The starting design is a nanobody that lies across the strands of an SH3 domain-containing protein from Pseudomonadota, with all three CDRs touching the target.

Target sequence: MHYEVIQRHRSEYPAPITFSRGAPLFVGERYEGAEGWEDWYFCSTPGQREGWVPAQVFNMTAPGAGVAMEDYTARELDVEVGERLEGGRELGGWLWCSRTGGEAGWVPLDCLQEVSA

Starting nanobody: EVQLVESGGGLVQPGGSLRLSCAASGFPILTYVMSWVRQAPGKGLEWIGRITPSGSTDYNPSLKSLVTISRDNSKNTLYLQMNSLRAEDTATYYCAKGKAIPIGPGEAVDVFDYWGQGTTVTVSS

Predicted complex (target, then binder):
């Protein structure tokens, strides 16, 4: 899917949770609020702040503990109006987006409009 | 039903020690940020400290030398150890359950969604 940025987005969270496959996780609360956030857990890793992690990214190994089954980052992508992005996974009103030949990260869906390729 | 019940308050002499308990039901304390907060008579709420799911603790800098927060996850119980108590530590002490509200994949706002009724500590000679 292709998108055009219709509203500027800047991340205000400078050190989002980021880990590689195999990393140990402290698994906190499951979010039970607004739609689009089902099966997200508030997790932490050694040396990093907490962040929301989708359940498919890890396996629980014990109460409050898990292991990463894939690489993951809660990194957001800074975008300007008029940019063209390729979209992937959608979660919680956010879309995982990539620049052509470039960096990737989460962008709010409210900042995007789907366009023809 | 979420419930938090504090206990262990009472009258204590200056310089004394006291351990407060908070029995939780309806949720596992292991997976939430849990906090202690107090309110002295005629004053606002004062945050004492918290324990996170990882077991890490953070304290109000003005109280750090006087308090220790711990938990027993098998009993679903939160503790506050207080030492070297002073008259100004007279207050009602509350435990509170945290809730993280997502505002983005890497961001949340922390709020307290449940509180206990409190237990009163009086420090008096």
């Amino acid at each position: 899917m292709h998108y055009e940025v219709i509203q500027r987005h800047r991340s205000e969270y400078p050190a989002p949770i980021t880990f590689s496959r195999g990393a140990p996780l402290f698994v906190g609360e499951r979010y039970e609020g607004a739609e689009g956030w089902e099966d997200w857990y508030f997790c932490s890793t050694p040396g990093q702040r907490e962040g929301w992690v989708p359940a498919q990214v890890f396996n629980m190994t014990a109460p409050g503990a898990g292991v990463a089954m894939e690489d993951y980052t809660a990194r957001e992508l800074d975008v300007e109006v008029g940019e063209r992005l390729e979209g992937g996974r959608e979660l919680g009103g956010w879309l995982w987006c990539s620049r052509t030949g470039g960096e990737a990260g989460w962008v709010p869906l409210d900042c995007l409009q789907e366009v023809s390729a | 039903e979420v419930q938090l019940v504090e206990s262990g308050g009472g009258l204590v002499q200056p310089g004394g020690s006291l351990r407060l308990s908070c029995a939780a039901s309806g949720f596992p304390i292991l997976t939430y940020v849990m906090s202690w907060v107090r309110q002295a008579p005629g004053k606002g709420l004062e945050w004492i400290g918290r324990i996170t799911p990882s077991g890490s603790t953070d304290y109000n800098p003005s109280l750090k030398s006087l308090v220790t927060i711990s938990r027993d996850n098998s009993k679903n119980t939160l503790y506050l150890q207080m030492n070297s108590l002073r008259a100004e530590d007279t207050a009602t002490y509350y435990c509170a359950k945290g809730k993280a509200i997502p505002i983005g994949p890497g961001e949340a706002v922390d709020v307290f969604d449940y509180w206990g009724q409190g237990t009163t500590v009086t420090v008096s000679s």

Residues are numbered sequentially along each chain, without an antibody numbering scheme. CDR1 and CDR2 sit by the target strand running from Phe26 to Glu29, while CDR3 reaches over an aromatic surface that includes the target's Phe42, Trp52, Trp94 and Trp106. Every structure and every change in binding here is computed, not measured. Each variant is built on the best design so far, the reference, and compared with it.

T31G removes the side chain of a CDR1 threonine that rests on the target's Gly28 and shares a backbone hydrogen bond with Glu29. The variant ranks lower, and the model cannot place it reliably. Glycine could still make that bond, so lost packing or a looser loop is the likelier cause.

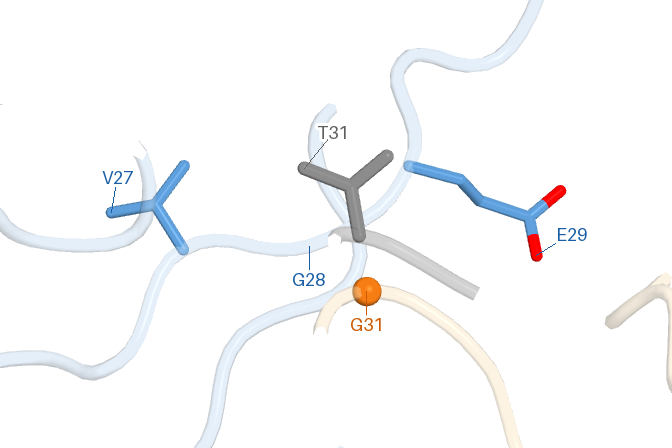
T31G beside the target's Val27, Gly28 and Glu29, with the old side chain in gray, the new residue in orange and target residues in blue. The close-ups each come from a single predicted structure, whose polar contacts are dashed; the text counts only contacts that most of the models share.

P102R puts arginine in place of a CDR3 proline that lies against the target's Tyr31, Trp37 and Trp52. This is predicted to impair binding. No dependable complex emerges, leaving it unclear how arginine would meet these rings.

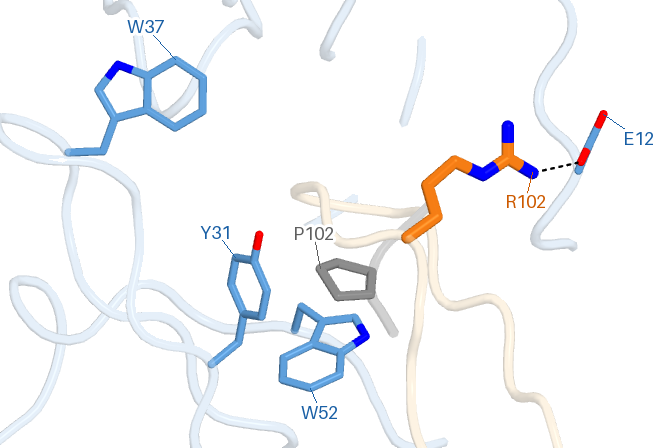
P102R with the target's Glu12, Tyr31, Trp37 and Trp52.

P102N tries a short amide against the same three aromatic residues. It is computed to be unfavorable, again with an uncertain placement. A small polar group may be a poor substitute for proline's hydrocarbon surface.

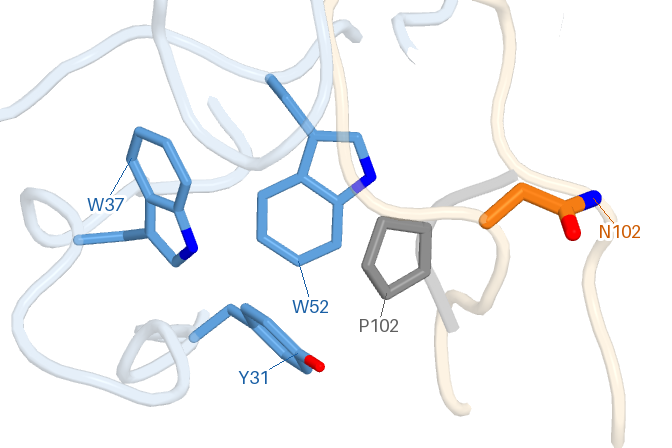
P102N among the target's Tyr31, Trp37 and Trp52.

In CDR2, S54F enlarges a serine that touches the target's Phe26. By the model, this variant is less likely to bind. Its position on the target is unresolved, though a rigid phenyl ring may simply be hard to accommodate here.

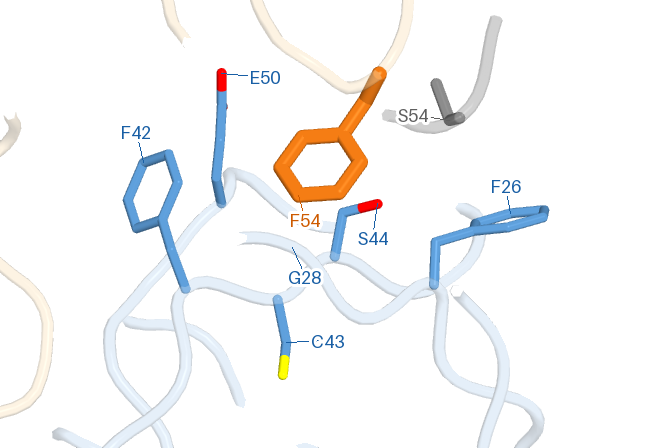
S54F near the target's Phe26, Phe42 and Glu50.

P102K exchanges the proline on the target's Tyr31, Trp37 and Trp52 for lysine. Predicted affinity is higher, and this becomes the reference. Lys102 keeps Tyr31 and Trp52 and reaches Trp40 instead of Trp37. The loop also adjusts: the backbone hydrogen bond with Trp52 passes from the binder's Pro105 to Gly106, and Pro105 trades the target's Ala74 for Glu76. Since arginine and asparagine ranked lower, neither positive charge nor removal of proline is enough. Lysine's slender chain probably fits among the rings in a way theirs do not.

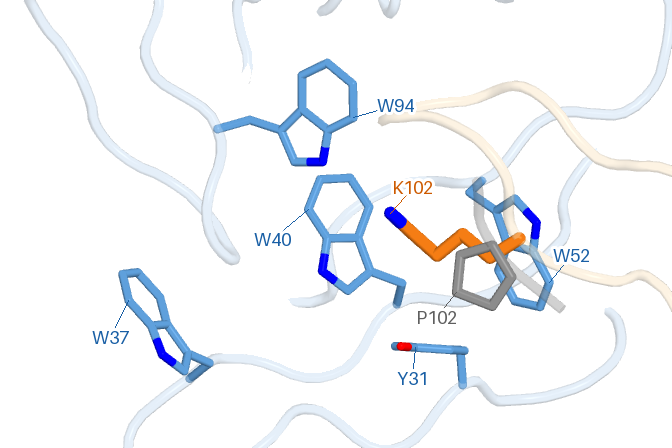
P102K with the target's Tyr31, Trp37, Trp40 and Trp52.

A100Y alters a CDR3 alanine that nestles against the target's Phe42 and Trp52 while its backbone bonds to Glu29. The variant ranks far lower. The model finds no convincing arrangement for it, which suggests that a space suited to a methyl group cannot take a tyrosine ring.

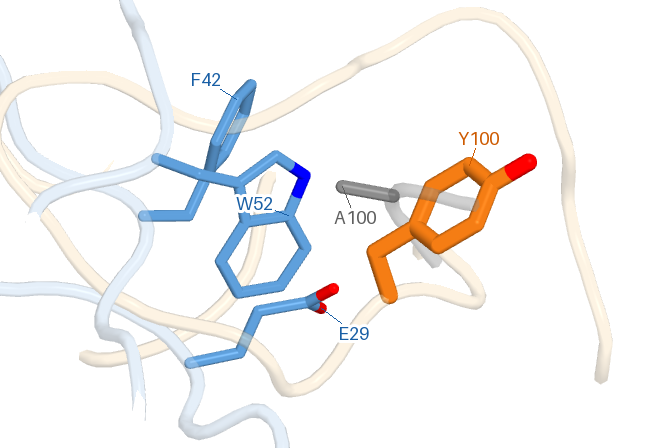
A100Y laid onto the reference's pose, with the target's Glu29, Phe42 and Trp52.

Y32N+G106I changes two loops. The binder's Tyr32 leans on the target's Glu29, and its Gly106 makes backbone hydrogen bonds to the target's Tyr13 and Trp52. The pair is computed to be strongly unfavorable and yields no trustworthy complex. A branched residue could distort the backbone at 106, and asparagine offers less packing surface than tyrosine, but the effects cannot be separated.

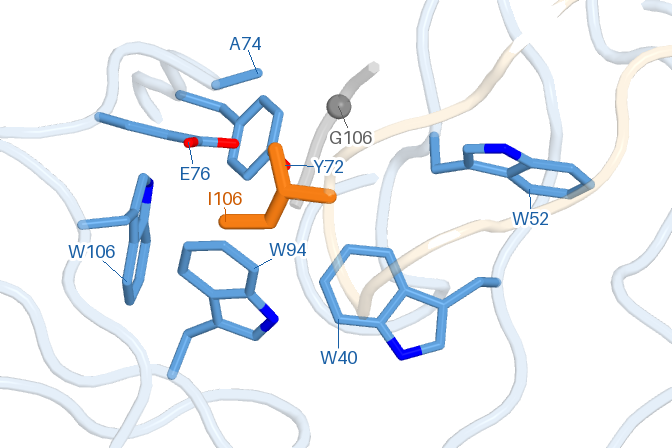
G106I with target residues including Trp40, Trp52, Trp94 and Trp106.

E107M replaces a CDR3 glutamate that lies on the target's Tyr13, close to the like charge of Glu76. Predicted affinity is much lower. Removing a repulsion might have been expected to help, and with no reliable structure the contacts do not explain the result.

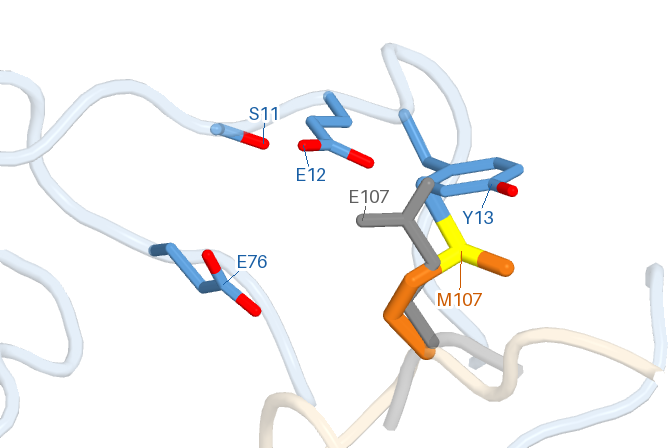
E107M beside the target's Glu12, Tyr13 and Glu76.

S54M+A100L enlarges both the serine on the target's Phe26 and the alanine on its Phe42 and Trp52. This variant ranks lower. Both positions keep their partners, and Leu100 adds packing against the target's Glu29, but the binder's Thr31 loses its hold on Gly28 and Glu29. The extra bulk at either site may ease CDR1 away from the strand.

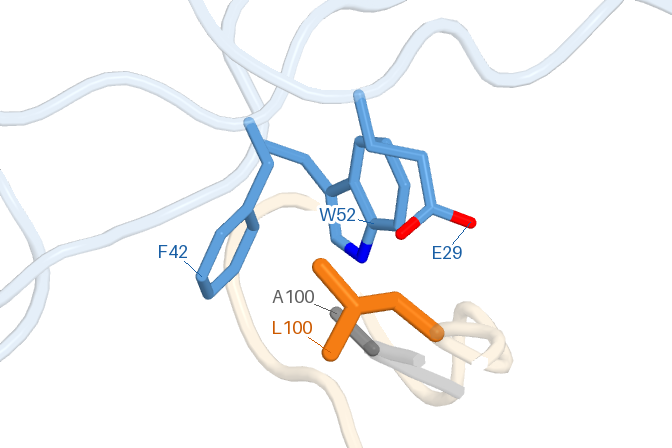
A100L against the target's Glu29, Phe42 and Trp52.

P53L replaces a CDR2 proline that only grazes the target's Gly28. It is predicted to improve binding and joins P102K in the reference. Leu53 settles against the target's Gly28, Phe42, Cys43 and Glu50, and the binder's Lys99 gains a salt bridge with the target's Glu29. Leucine appears to fill a largely nonpolar patch that proline could not reach.

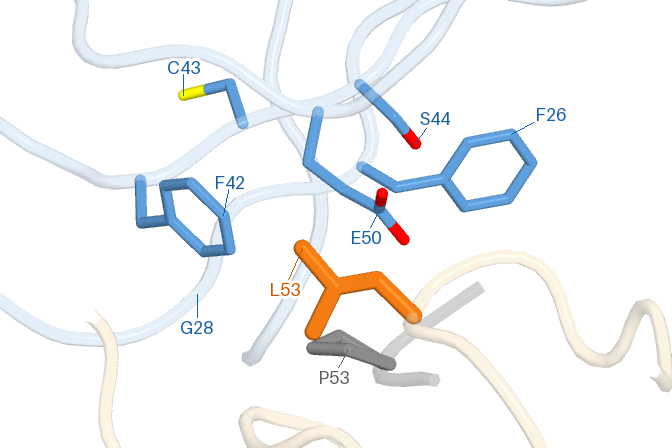
P53L with the target's Gly28, Phe42, Cys43 and Glu50.

K99R+E107L changes the lysine in that salt bridge along with the glutamate on the target's Tyr13. The model makes this variant far less likely to bind and gives it no settled position. Arginine retains the charge, and the result echoes E107M, so I suspect the loss of Glu107, although K99R may contribute.

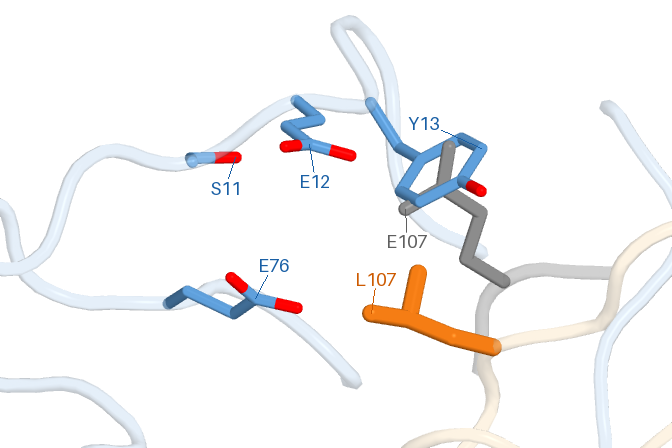
E107L near the target's Glu12, Tyr13 and Glu76.

V33A trims a CDR1 valine in marginal contact with the target's Glu50. The ranking is essentially unchanged, and the reference keeps valine. Ala33 has no persistent partner on the target, so there was probably little to lose.

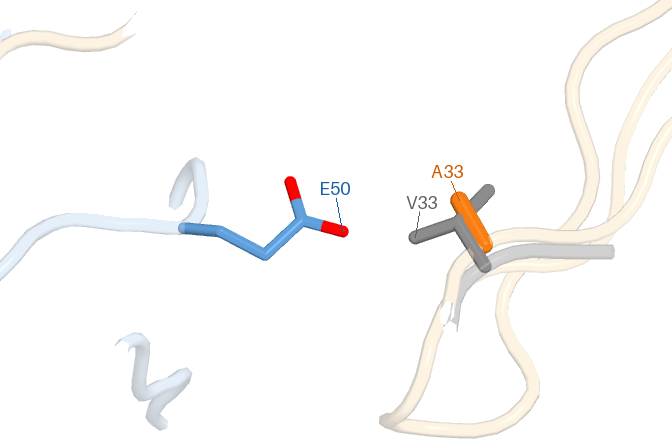
V33A and the target's Glu50.

T52G strips the side chain from a CDR2 threonine that rests against the target's Glu50. The replacement is computed to be favorable and is carried forward. Gly52 itself hardly meets Glu50, but neighboring Leu53 now makes a backbone hydrogen bond to it and also reaches the target's Phe26. Less bulk or greater backbone freedom seems to let the loop seat more closely.

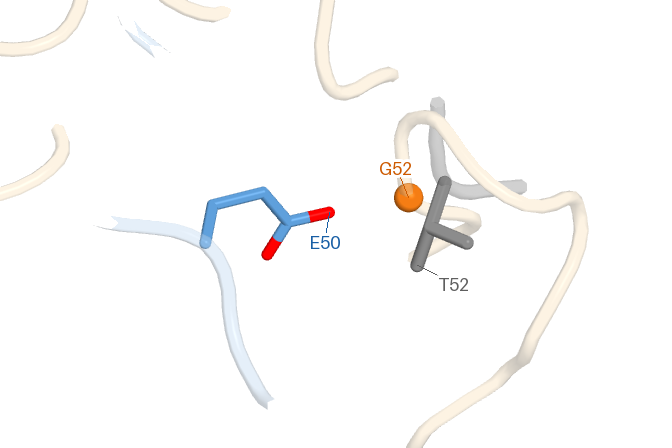
T52G next to the target's Glu50.

L30A+L53H replaces two binder leucines. Leu30 by now only brushes the target's Pro63 and Gly64, whereas Leu53 contacts Phe26, Gly28, Phe42, Cys43 and Glu50. Together they are predicted to impair binding severely. Ala30 makes no lasting contact. His53 retains Phe42 and Glu50, including the backbone bond, but loses the rest, and the salt bridge from the binder's Lys99 disappears. A polar ring fitting the leucine's patch poorly is a plausible cause, though L30A cannot be excluded.

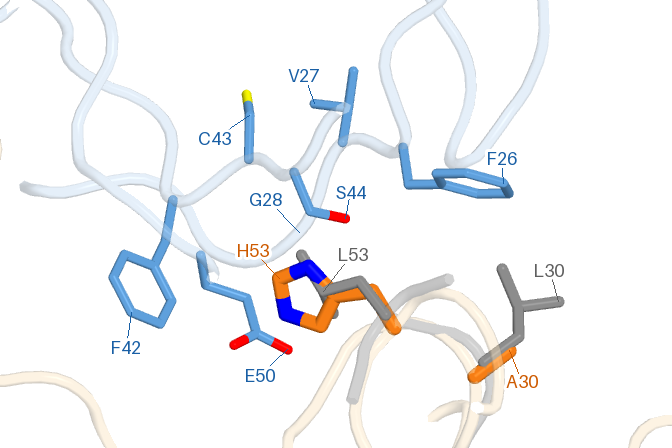
L30A+L53H with target residues including Phe26, Phe42, Cys43 and Glu50.

P105Y+V109E alters two CDR3 residues, a proline lying on the target's Glu76, Trp94 and Trp106 and a valine with no consistent target contact. The variant ranks higher and becomes the reference. Tyr105 keeps the proline's partners, adds the target's Trp40, Tyr72 and Ala74, and hydrogen-bonds to Tyr72 and, through backbone, to Glu76. Glu109 stays clear of the target.

Elsewhere, the binder's Val33 and Ala100 gain packing on Phe42 and Glu29 respectively, its Ile101 gains a backbone bond to Trp52, and its Glu107 is no longer close to Glu76. Tyrosine filling an aromatic pocket is an attractive explanation, but neither replacement is tested alone.

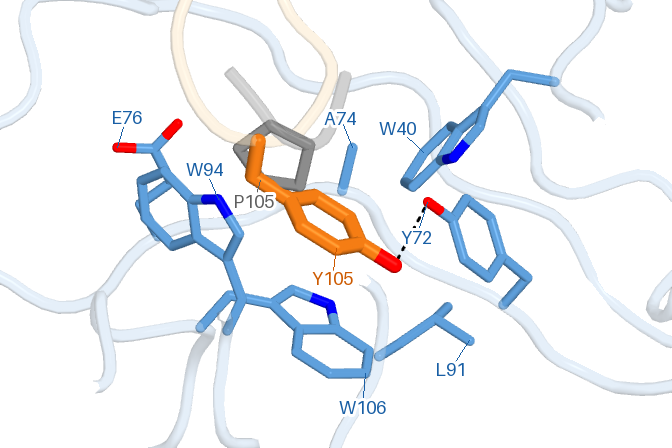
P105Y among the target's Trp40, Tyr72, Glu76, Trp94 and Trp106.

The best design overall carries T52G+P53L+P102K+P105Y+V109E. It ranks far higher than the start, and its interface is predicted with confidence.

Final nanobody: EVQLVESGGGLVQPGGSLRLSCAASGFPILTYVMSWVRQAPGKGLEWIGRIGLSGSTDYNPSLKSLVTISRDNSKNTLYLQMNSLRAEDTATYYCAKGKAIKIGYGEAEDVFDYWGQGTTVTVSS

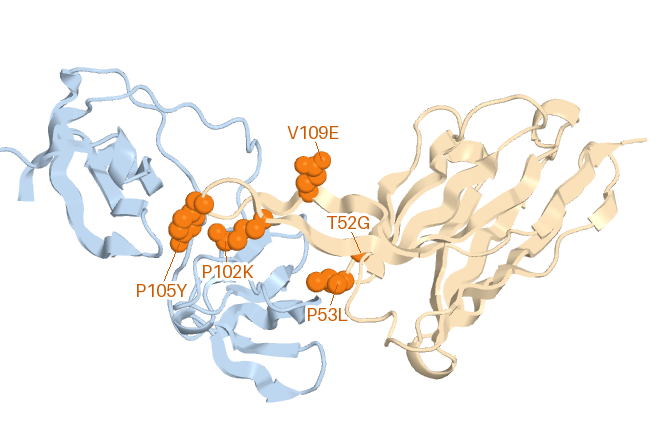
The whole final complex, with the target in pale blue, the binder in pale orange and side chains that differ from the start as orange spheres.

Against this target, the predictions favor a binder that covers two surfaces. On the patch formed by the target's Phe26, Phe42 and Cys43, they prefer an aliphatic leucine at binder position 53, with glycine before it and a small serine after it. On the aromatic surface around the target's Trp40, Trp52, Trp94 and Trp106, they prefer lysine at 102 and tyrosine at 105, the latter seen only alongside Glu109. The binder's Lys99 supplies a salt bridge to the target's Glu29, and backbone hydrogen bonds from Ala100, Ile101 and Gly106 hold CDR3 in place in the model.

The predictions also favor keeping the binder's Thr31 and Glu107, and avoiding arginine or asparagine at 102 and large rings at 54 or 100. Histidine at 53 and isoleucine at 106 look risky too, though that evidence comes only from paired replacements.